# Side-chain replacements in a minibinder for a peptidylprolyl isomerase

The target was a peptidylprolyl isomerase from Pseudomonadota.

Target sequence: MEEYFSMNSPKFDAIEVSHILLDDEGKAKEMISYLRDDPDAFAEMAREHSIADTKDSGGVIGKVLRGSLKPDIEAKIFNAAVGDLLGPFASLDRSCFEIFAVTAKYPAQLDEDVASEIKRLLREQWLMTRAQEHIIEAL

Starting binder: SRERTRRVLGLVEDYKQAFLATARADFERAAAGAGLGERERHLQRFLRREDRIREFFAPLAVEVRRRARAQ

Backbone model:
């Protein structure tokens, strides 16, 4: 486990993010433009307009580990600066539009949460490899 | 044989669904009692985990079908 973390530590970087989820592209574009002019309004706009479960906490998602988000969104978020706003990102069917705010960045640390995620990931990979071997043998 | 191919495709599907079910159960357990922001983190982890499981098994189903046609 510690060896895996040491070899893969950039994969375990974390950030803190907040988000606003909207059901209209025009609203999302207006919202991000407004928030760029008044970033302190983010939590209020989340409470008033977001359709996500996080609206009541001002859109706070909290600590997000690398690997926890869709790859294209993740690359942009982890390359962003603290204070940056990102989006709107459309869902696949374009029914939802998401805005992210980066509120903190953390270098990877091997804490209990990271260790638990690594254990789960390694066990899952091992089990899927065993399933693959079984499938190949059944051919 | 067509029977072997059907059986092996069924095995691929059964494994995929078992891993997806485990991922969902893990998410539901982690999300129970979690605060709103923490719940969203668990949801995002779950969605990414689903994608990894599907990406792992999809090529296997393709390969099984490819080998069946070559026979």
């Amino acid at each position: 486990m510690e060896e895996y973390f040491s070899m893969n530590s950039p994969k375990f970087d974390a950030i803190e993010v907040s988000h606003i989820l909207l059901d209209d592209e025009g609203k999302a574009k207006e919202m991000i433009s407004y928030l760029r002019d008044d970033p302190d309004a983010f939590a209020e706009m989340a409470r008033e307009h977001s359709i996500a479960d996080t609206k009541d906490s001002g859109g706070v998602i909290g600590k997000v580990l690398r690997g926890s988000l869709k790859p294209d969104i993740e690359a942009k978020i982890f390359n962003a600066a603290v204070g940056d706003l990102l989006g709107p990102f459309a869902s696949l069917d374009r029914s939802c539009f998401e805005i992210f705010a980066v509120t903190a960045k953390y270098p990877a640390q091997l804490d209990e949460d990271v260790a638990s995620e690594i254990k789960r990931l390694l066990r899952e990979q091992w089990l899927m490899t065993r399933a693959q071997e079984h499938i190949i043998e059944a051919l | 044989s067509r029977e072997r191919t059907r059986r092996v495709l069924g095995l691929v599907e059964d494994y995929k669904q078992a891993f997806l079910a485990t991922a969902r159960a893990d998410f539901e357990r982690a999300a129970a009692g979690a605060g709103l922001g923490e719940r969203e983190r668990h949801l995002q982890r779950f969605l990414r985990r689903e994608d990894r499981i599907r990406e792992f098994f999809a090529p296997l189903a393709v390969e099984v079908r490819r080998r069946a046609r070559a026979q």

All structures and binding effects here were predicted, not measured, and could be mistaken.

1. The first mutant carried Val8→Ala in the binder's first helix, where valine had rested against Ala138 and Leu139 at the end of the target chain. It came out level with the starting design in the prediction, so that design remained the baseline. Alanine kept Leu139 but lost Ala138, and a few contacts slipped elsewhere. Valine's extra bulk was apparently dispensable.

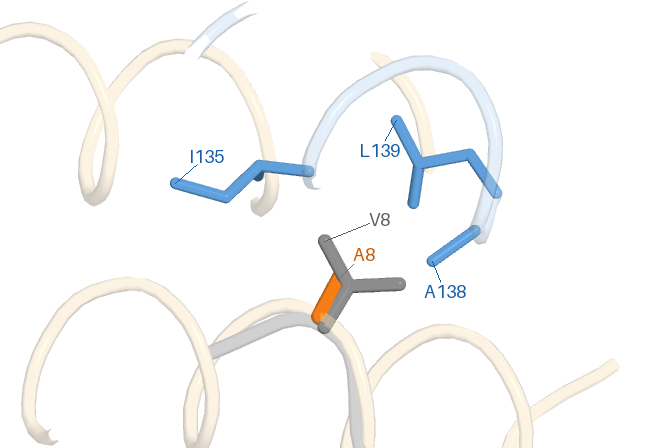
Val8→Ala near the target's Ile135, Ala138 and Leu139, with the old side chain in gray, the new one in orange and target residues in blue. The close-ups each come from a single predicted structure, whose polar contacts are dashed; the text follows the consensus of the predictions, so the two can differ.

2. Phe56→Tyr added a hydroxyl to a ring in the binder's second helix that lay against the target's Met128 and Gln132. The prediction showed a tie, and the baseline stood. Tyrosine preserved the packing and formed hydrogen bonds to the Met128 backbone and to Gln132. These may have done little more than repay the cost of taking the hydroxyl out of water.

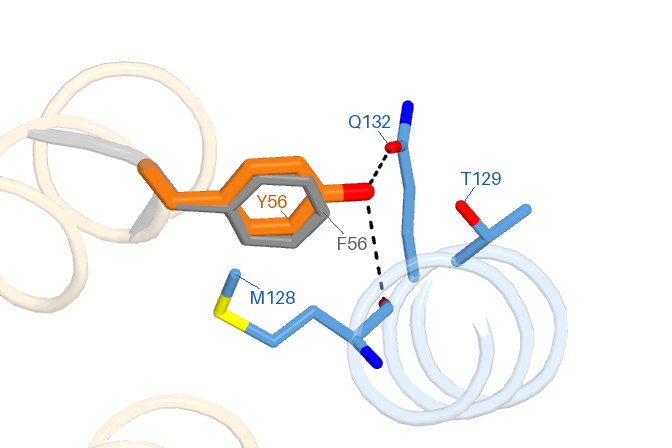
Phe56→Tyr beside the target's Met128, Thr129 and Gln132.

3. Leu36→Pro replaced a leucine in the second helix that touched the target's loop residues Asp53 and Thr54. This mutant came out ahead in the prediction and became the baseline. Proline kept only Asp53, but farther along the helix the binder's Arg41 reached Ser68, Gln44 reached Lys70, and Arg45 hydrogen-bonded to the Arg66 backbone, while Arg41 gave up its bond to the Lys63 backbone. Proline often suits the first turn of a helix, and its rigidity may have helped seat this one against the target's Arg66–Lys70 loop.

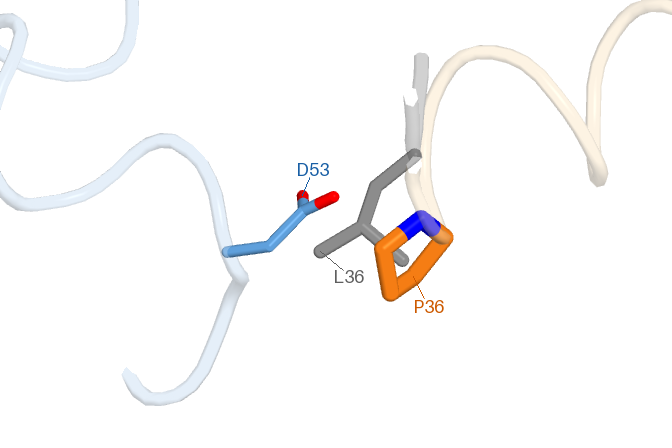
Leu36→Pro next to the target's Asp53.

4. In the first helix, the binder's Tyr15 packed against the target's Ala131, His134 and Ile135 and hydrogen-bonded to His134. With Tyr15→Asp, the design came out far behind in the prediction, and the replacement was dropped. The mutant could not be placed reliably on the target. A short, charged side chain probably could not cover this largely nonpolar patch and would have been costly to bury there.

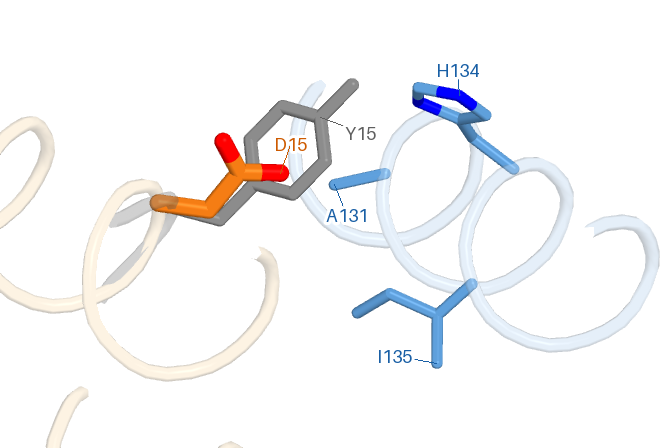
Tyr15→Asp, laid onto the earlier design's pose, with the target's Ala131, His134 and Ile135.

5. Val8→Ala was tried again, now alongside Pro36, with valine still touching the target's Ala138 and Leu139. This time the prediction put it ahead, and alanine joined the baseline. It again held only Leu139, while the binder's Arg67 gained a contact with Ile136 and its Phe57 lost one with Ile135. A smaller side chain may have let the helices settle differently around the target's tail. Given the earlier tie, any benefit seemed to depend on the rest of the design.

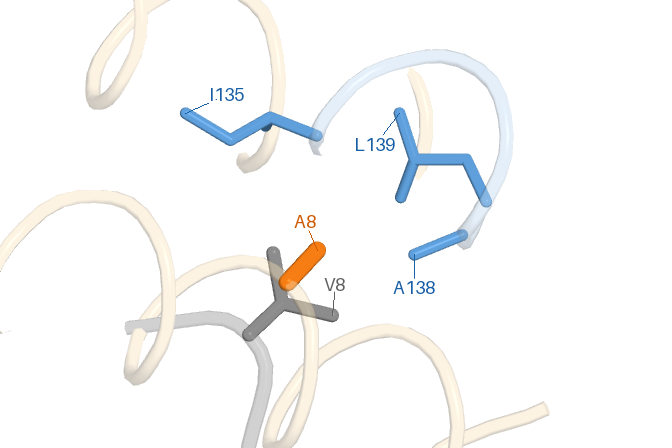
Val8→Ala in the Pro36 design, near the target's Ile135, Ala138 and Leu139.

6. Phe57→Lys exchanged an aromatic ring in the second helix, packed against the target's Met128 and Ala131, for a flexible, charged chain. The mutant came out behind in the prediction and was set aside. Lysine found no lasting partner. The binder's Phe19 and Phe56 picked up Ala131 and its Arg52 paired with Glu124, but Ile53 lost Glu124 and Arg45 lost Arg66. The rearrangement apparently could not make up for removing a hydrophobic ring from a hydrophobic surface.

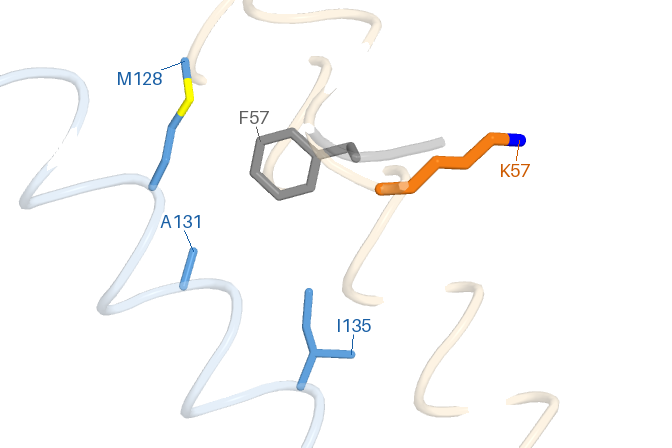
Phe57→Lys near the target's Met128, Ala131 and Ile135.

7. Glu40→Lys reversed the charge of a second-helix residue that only grazed the target's Ser68 and Lys70. In the prediction it came out far behind, so glutamate stayed. Lysine just brushed Ile61. The binder's Arg45 and Arg48 found new polar partners, but its Arg41 left Ser68 and its Gln44 left Leu69 and Lys70. Glutamate may have been balancing the positive charge of this arginine-rich helix near the target's Lys70, a role that direct contacts would not reveal.

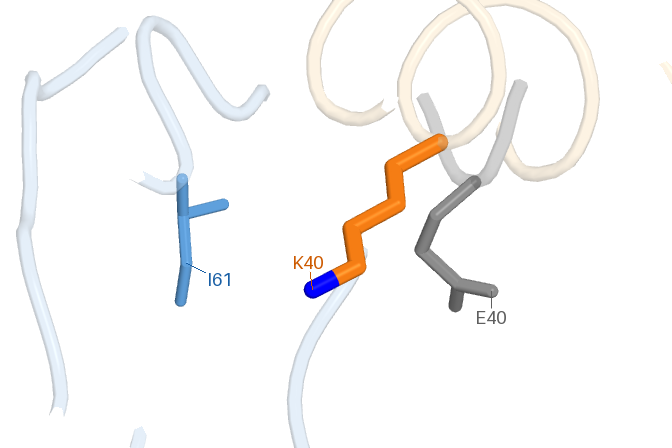
Glu40→Lys beside the target's Ile61.

8. Ala8→Tyr put a large ring where the binder's alanine touched the target's Leu139. The prediction left this mutant far behind, and alanine was retained. The binder shifted on the target, and tyrosine made no persistent contact. The binder's Leu11 came away from His134, Arg48 from Pro71 and Phe57 from Ala131. A site that accommodated valine and alanine probably had no room for tyrosine.

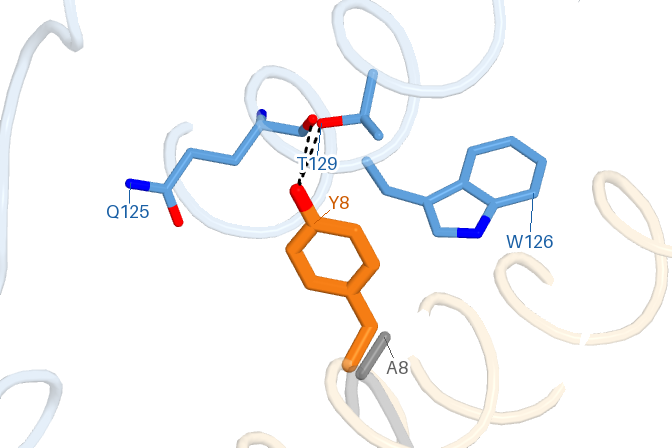
Ala8→Tyr, with the old binder laid onto the new pose, and the target's Gln125, Trp126 and Thr129.

9. The binder's Arg7, in the first helix, had only glancing contact with the target's His134 and Ala138. Arg7→Lys came out even with the baseline in the prediction and was not adopted. Lysine kept the positive charge but had no regular contact with the target, suggesting that this position at the rim contributed little.

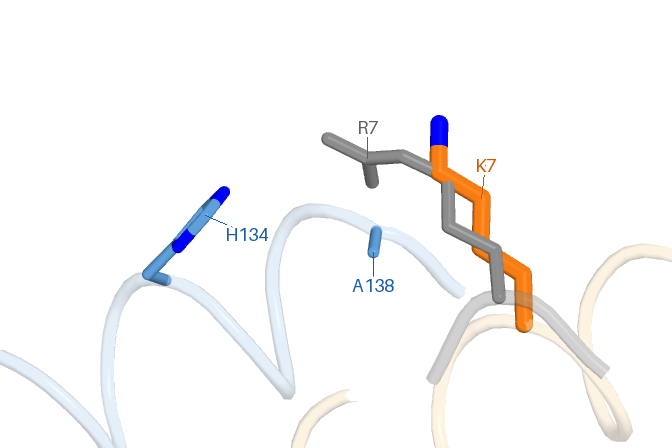
Arg7→Lys near the target's His134 and Ala138.

10. Glu40→Arg returned to the binder glutamate that skimmed the target's Ser68 and Lys70. This mutant came out far behind in the prediction and was discarded. Arginine packed against Ile61, but the binder's Arg41, Gln44 and Arg45 lost their respective contacts with Ser68, Lys70 and Arg66. Both positive replacements had loosened contact with the same target loop, which pointed to charge as the problem, although their greater length could also have mattered.

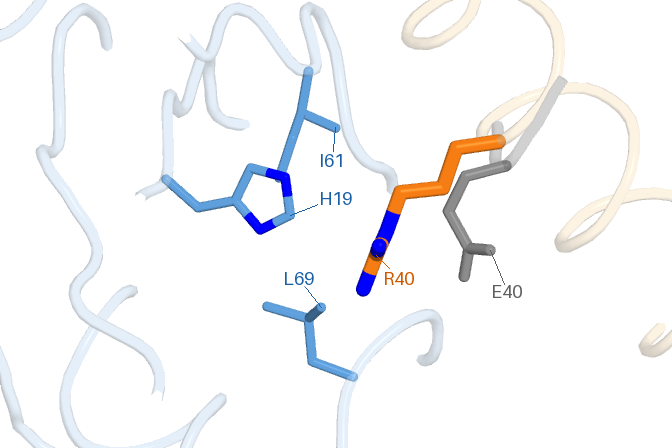
Glu40→Arg among the target's His19, Ile61 and Leu69.

11. Gly37→Thr added a side chain next to the binder's Pro36, where glycine had scarcely reached the target's Asp53. It came out ahead in the prediction, making it the new baseline. Threonine hydrogen-bonded to Asp53 and packed against His19, Thr54 and Ile61. A small polar side chain seemed to suit this spot, offering a hydroxyl to the target's acidic residue. Replacing flexible glycine may also have steadied the helix.

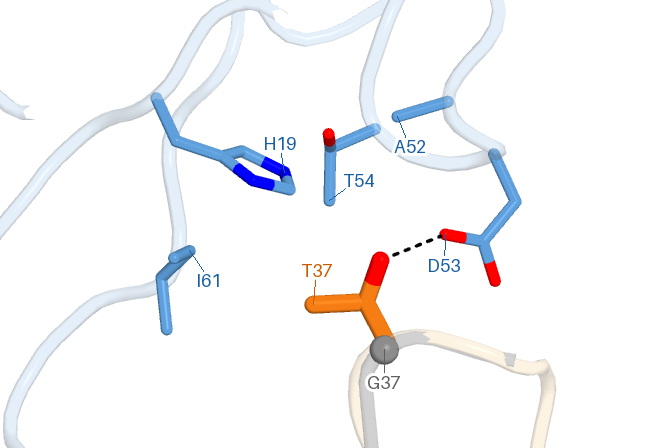
Gly37→Thr among the target's His19, Ala52, Asp53, Thr54 and Ile61.

12. Phe56→His placed a smaller, more polar ring where the binder's phenylalanine met the target's Met128 and Gln132. The prediction did not separate it from the baseline, and phenylalanine stayed. Histidine still packed against Met128 and, like tyrosine, hydrogen-bonded to its backbone and to Gln132, though packing with Gln132 was lost. This partly polar site appeared to accept several kinds of ring.

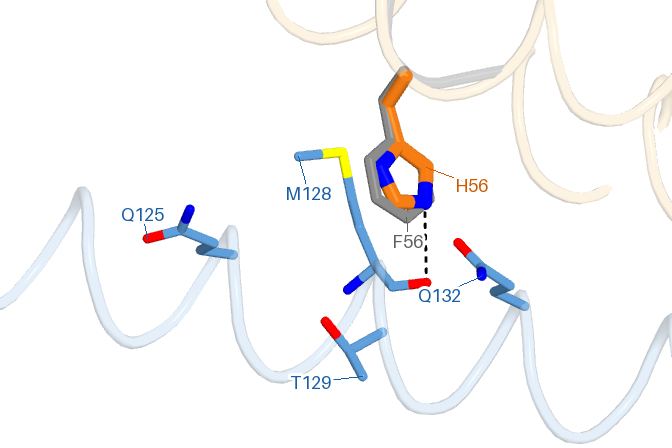
Phe56→His with the target's Gln125, Met128, Thr129 and Gln132.

13. The binder's Arg48, in the second helix, lay against the target's Gly67 and Pro71, hydrogen-bonded to the Leu69 backbone and formed a salt bridge with Glu74. Arg48→Lys finished level in the prediction, leaving the baseline as it was. Lysine kept Gly67 and the backbone bond but let go of Pro71 and Glu74. The salt bridge may therefore have been worth little, as is common for ion pairs exposed to water.

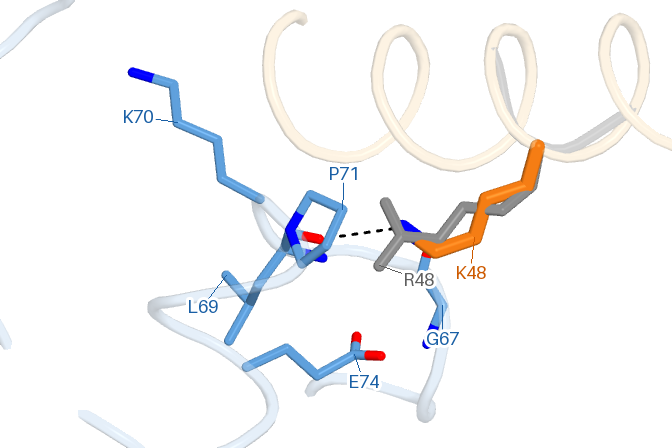
Arg48→Lys beside the target's Gly67, Leu69, Lys70, Pro71 and Glu74.

14. Tyr15→Phe removed the hydroxyl from the binder ring that covered the target's Ala131, His134 and Ile135 and hydrogen-bonded to His134. The two designs came out even in the prediction, and tyrosine was kept. Phenylalanine lost the hydrogen bond but preserved all the packing. Taken with the aspartate mutant, this suggested that the ring was the important part.

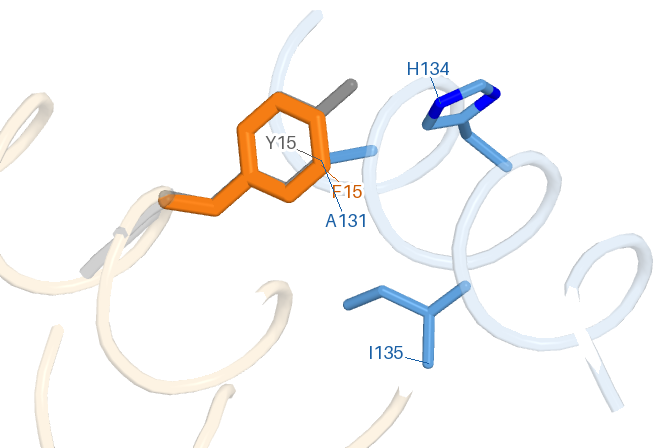
Tyr15→Phe against the target's Ala131, His134 and Ile135.

15. Arg41→Gln shortened and neutralized a second-helix side chain that stretched across the target's Ile61, Val64 and Ser68. It came out neither ahead nor behind in the prediction and was not carried forward. Glutamine touched only Ser68. Arginine's charge and longer reach were apparently not essential here.

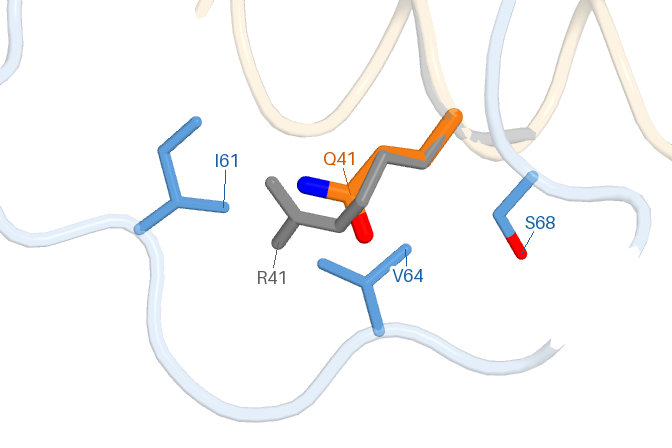
Arg41→Gln near the target's Ile61, Val64 and Ser68.

16. Thr37→Ser took a methyl group from the binder residue that packed against the target's His19, Thr54 and Ile61 and hydrogen-bonded to Asp53. The prediction was essentially unchanged, so threonine remained. Serine lost the packing but kept the bond to Asp53 and added another involving the backbone. The shared hydroxyl may have been what counted, or the extra bond may have offset the lost packing.

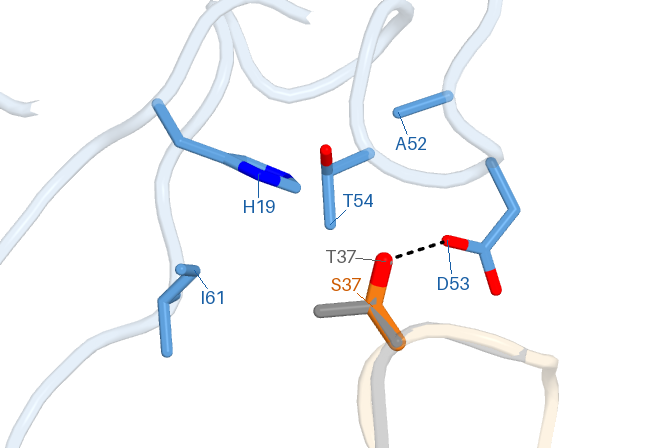
Thr37→Ser among the target's His19, Ala52, Asp53, Thr54 and Ile61.

The best design combined Val8→Ala, Leu36→Pro and Gly37→Thr. It came out far ahead of the starting binder in the prediction, with a confidently modelled interface.

Final binder: SRERTRRALGLVEDYKQAFLATARADFERAAAGAGPTERERHLQRFLRREDRIREFFAPLAVEVRRRARAQ

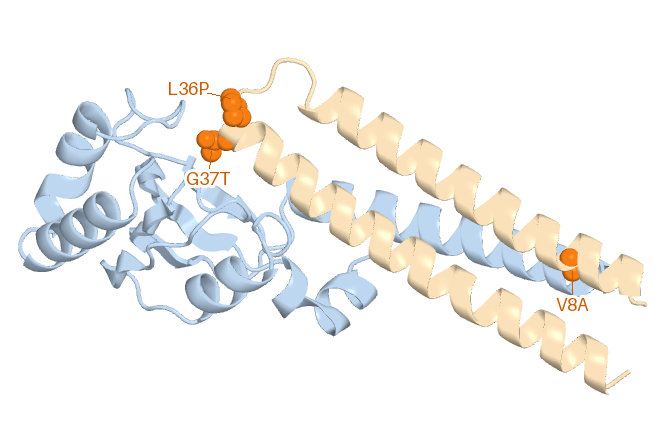
The final complex, with the target in pale blue, the binder in pale orange and side chains that differ from the start as orange spheres.

For this target, the predictions favored hydrophobic cover over the helical surface from Leu127 to Ile135. That meant an aromatic ring at binder position 15, either tyrosine or phenylalanine, and phenylalanine at 57, with phenylalanine, tyrosine or histidine all acceptable at 56. The binder's Leu11, Val12 and Phe19 also lay on this surface but were not varied. Position 8, facing the target's Leu139, did best when small.

At the other end of the interface, the predictions favored proline at binder position 36, a small hydroxyl-bearing residue at 37 to meet the target's Asp53, and keeping Glu40. The binder's Arg41, Gln44, Arg45 and Arg48 lined the target's Arg66–Lys70 loop, although glutamine served at 41 and lysine at 48. The replacements to avoid, by these predictions, were aspartate at 15, lysine at 57, a bulky ring at 8 and a positive side chain at 40.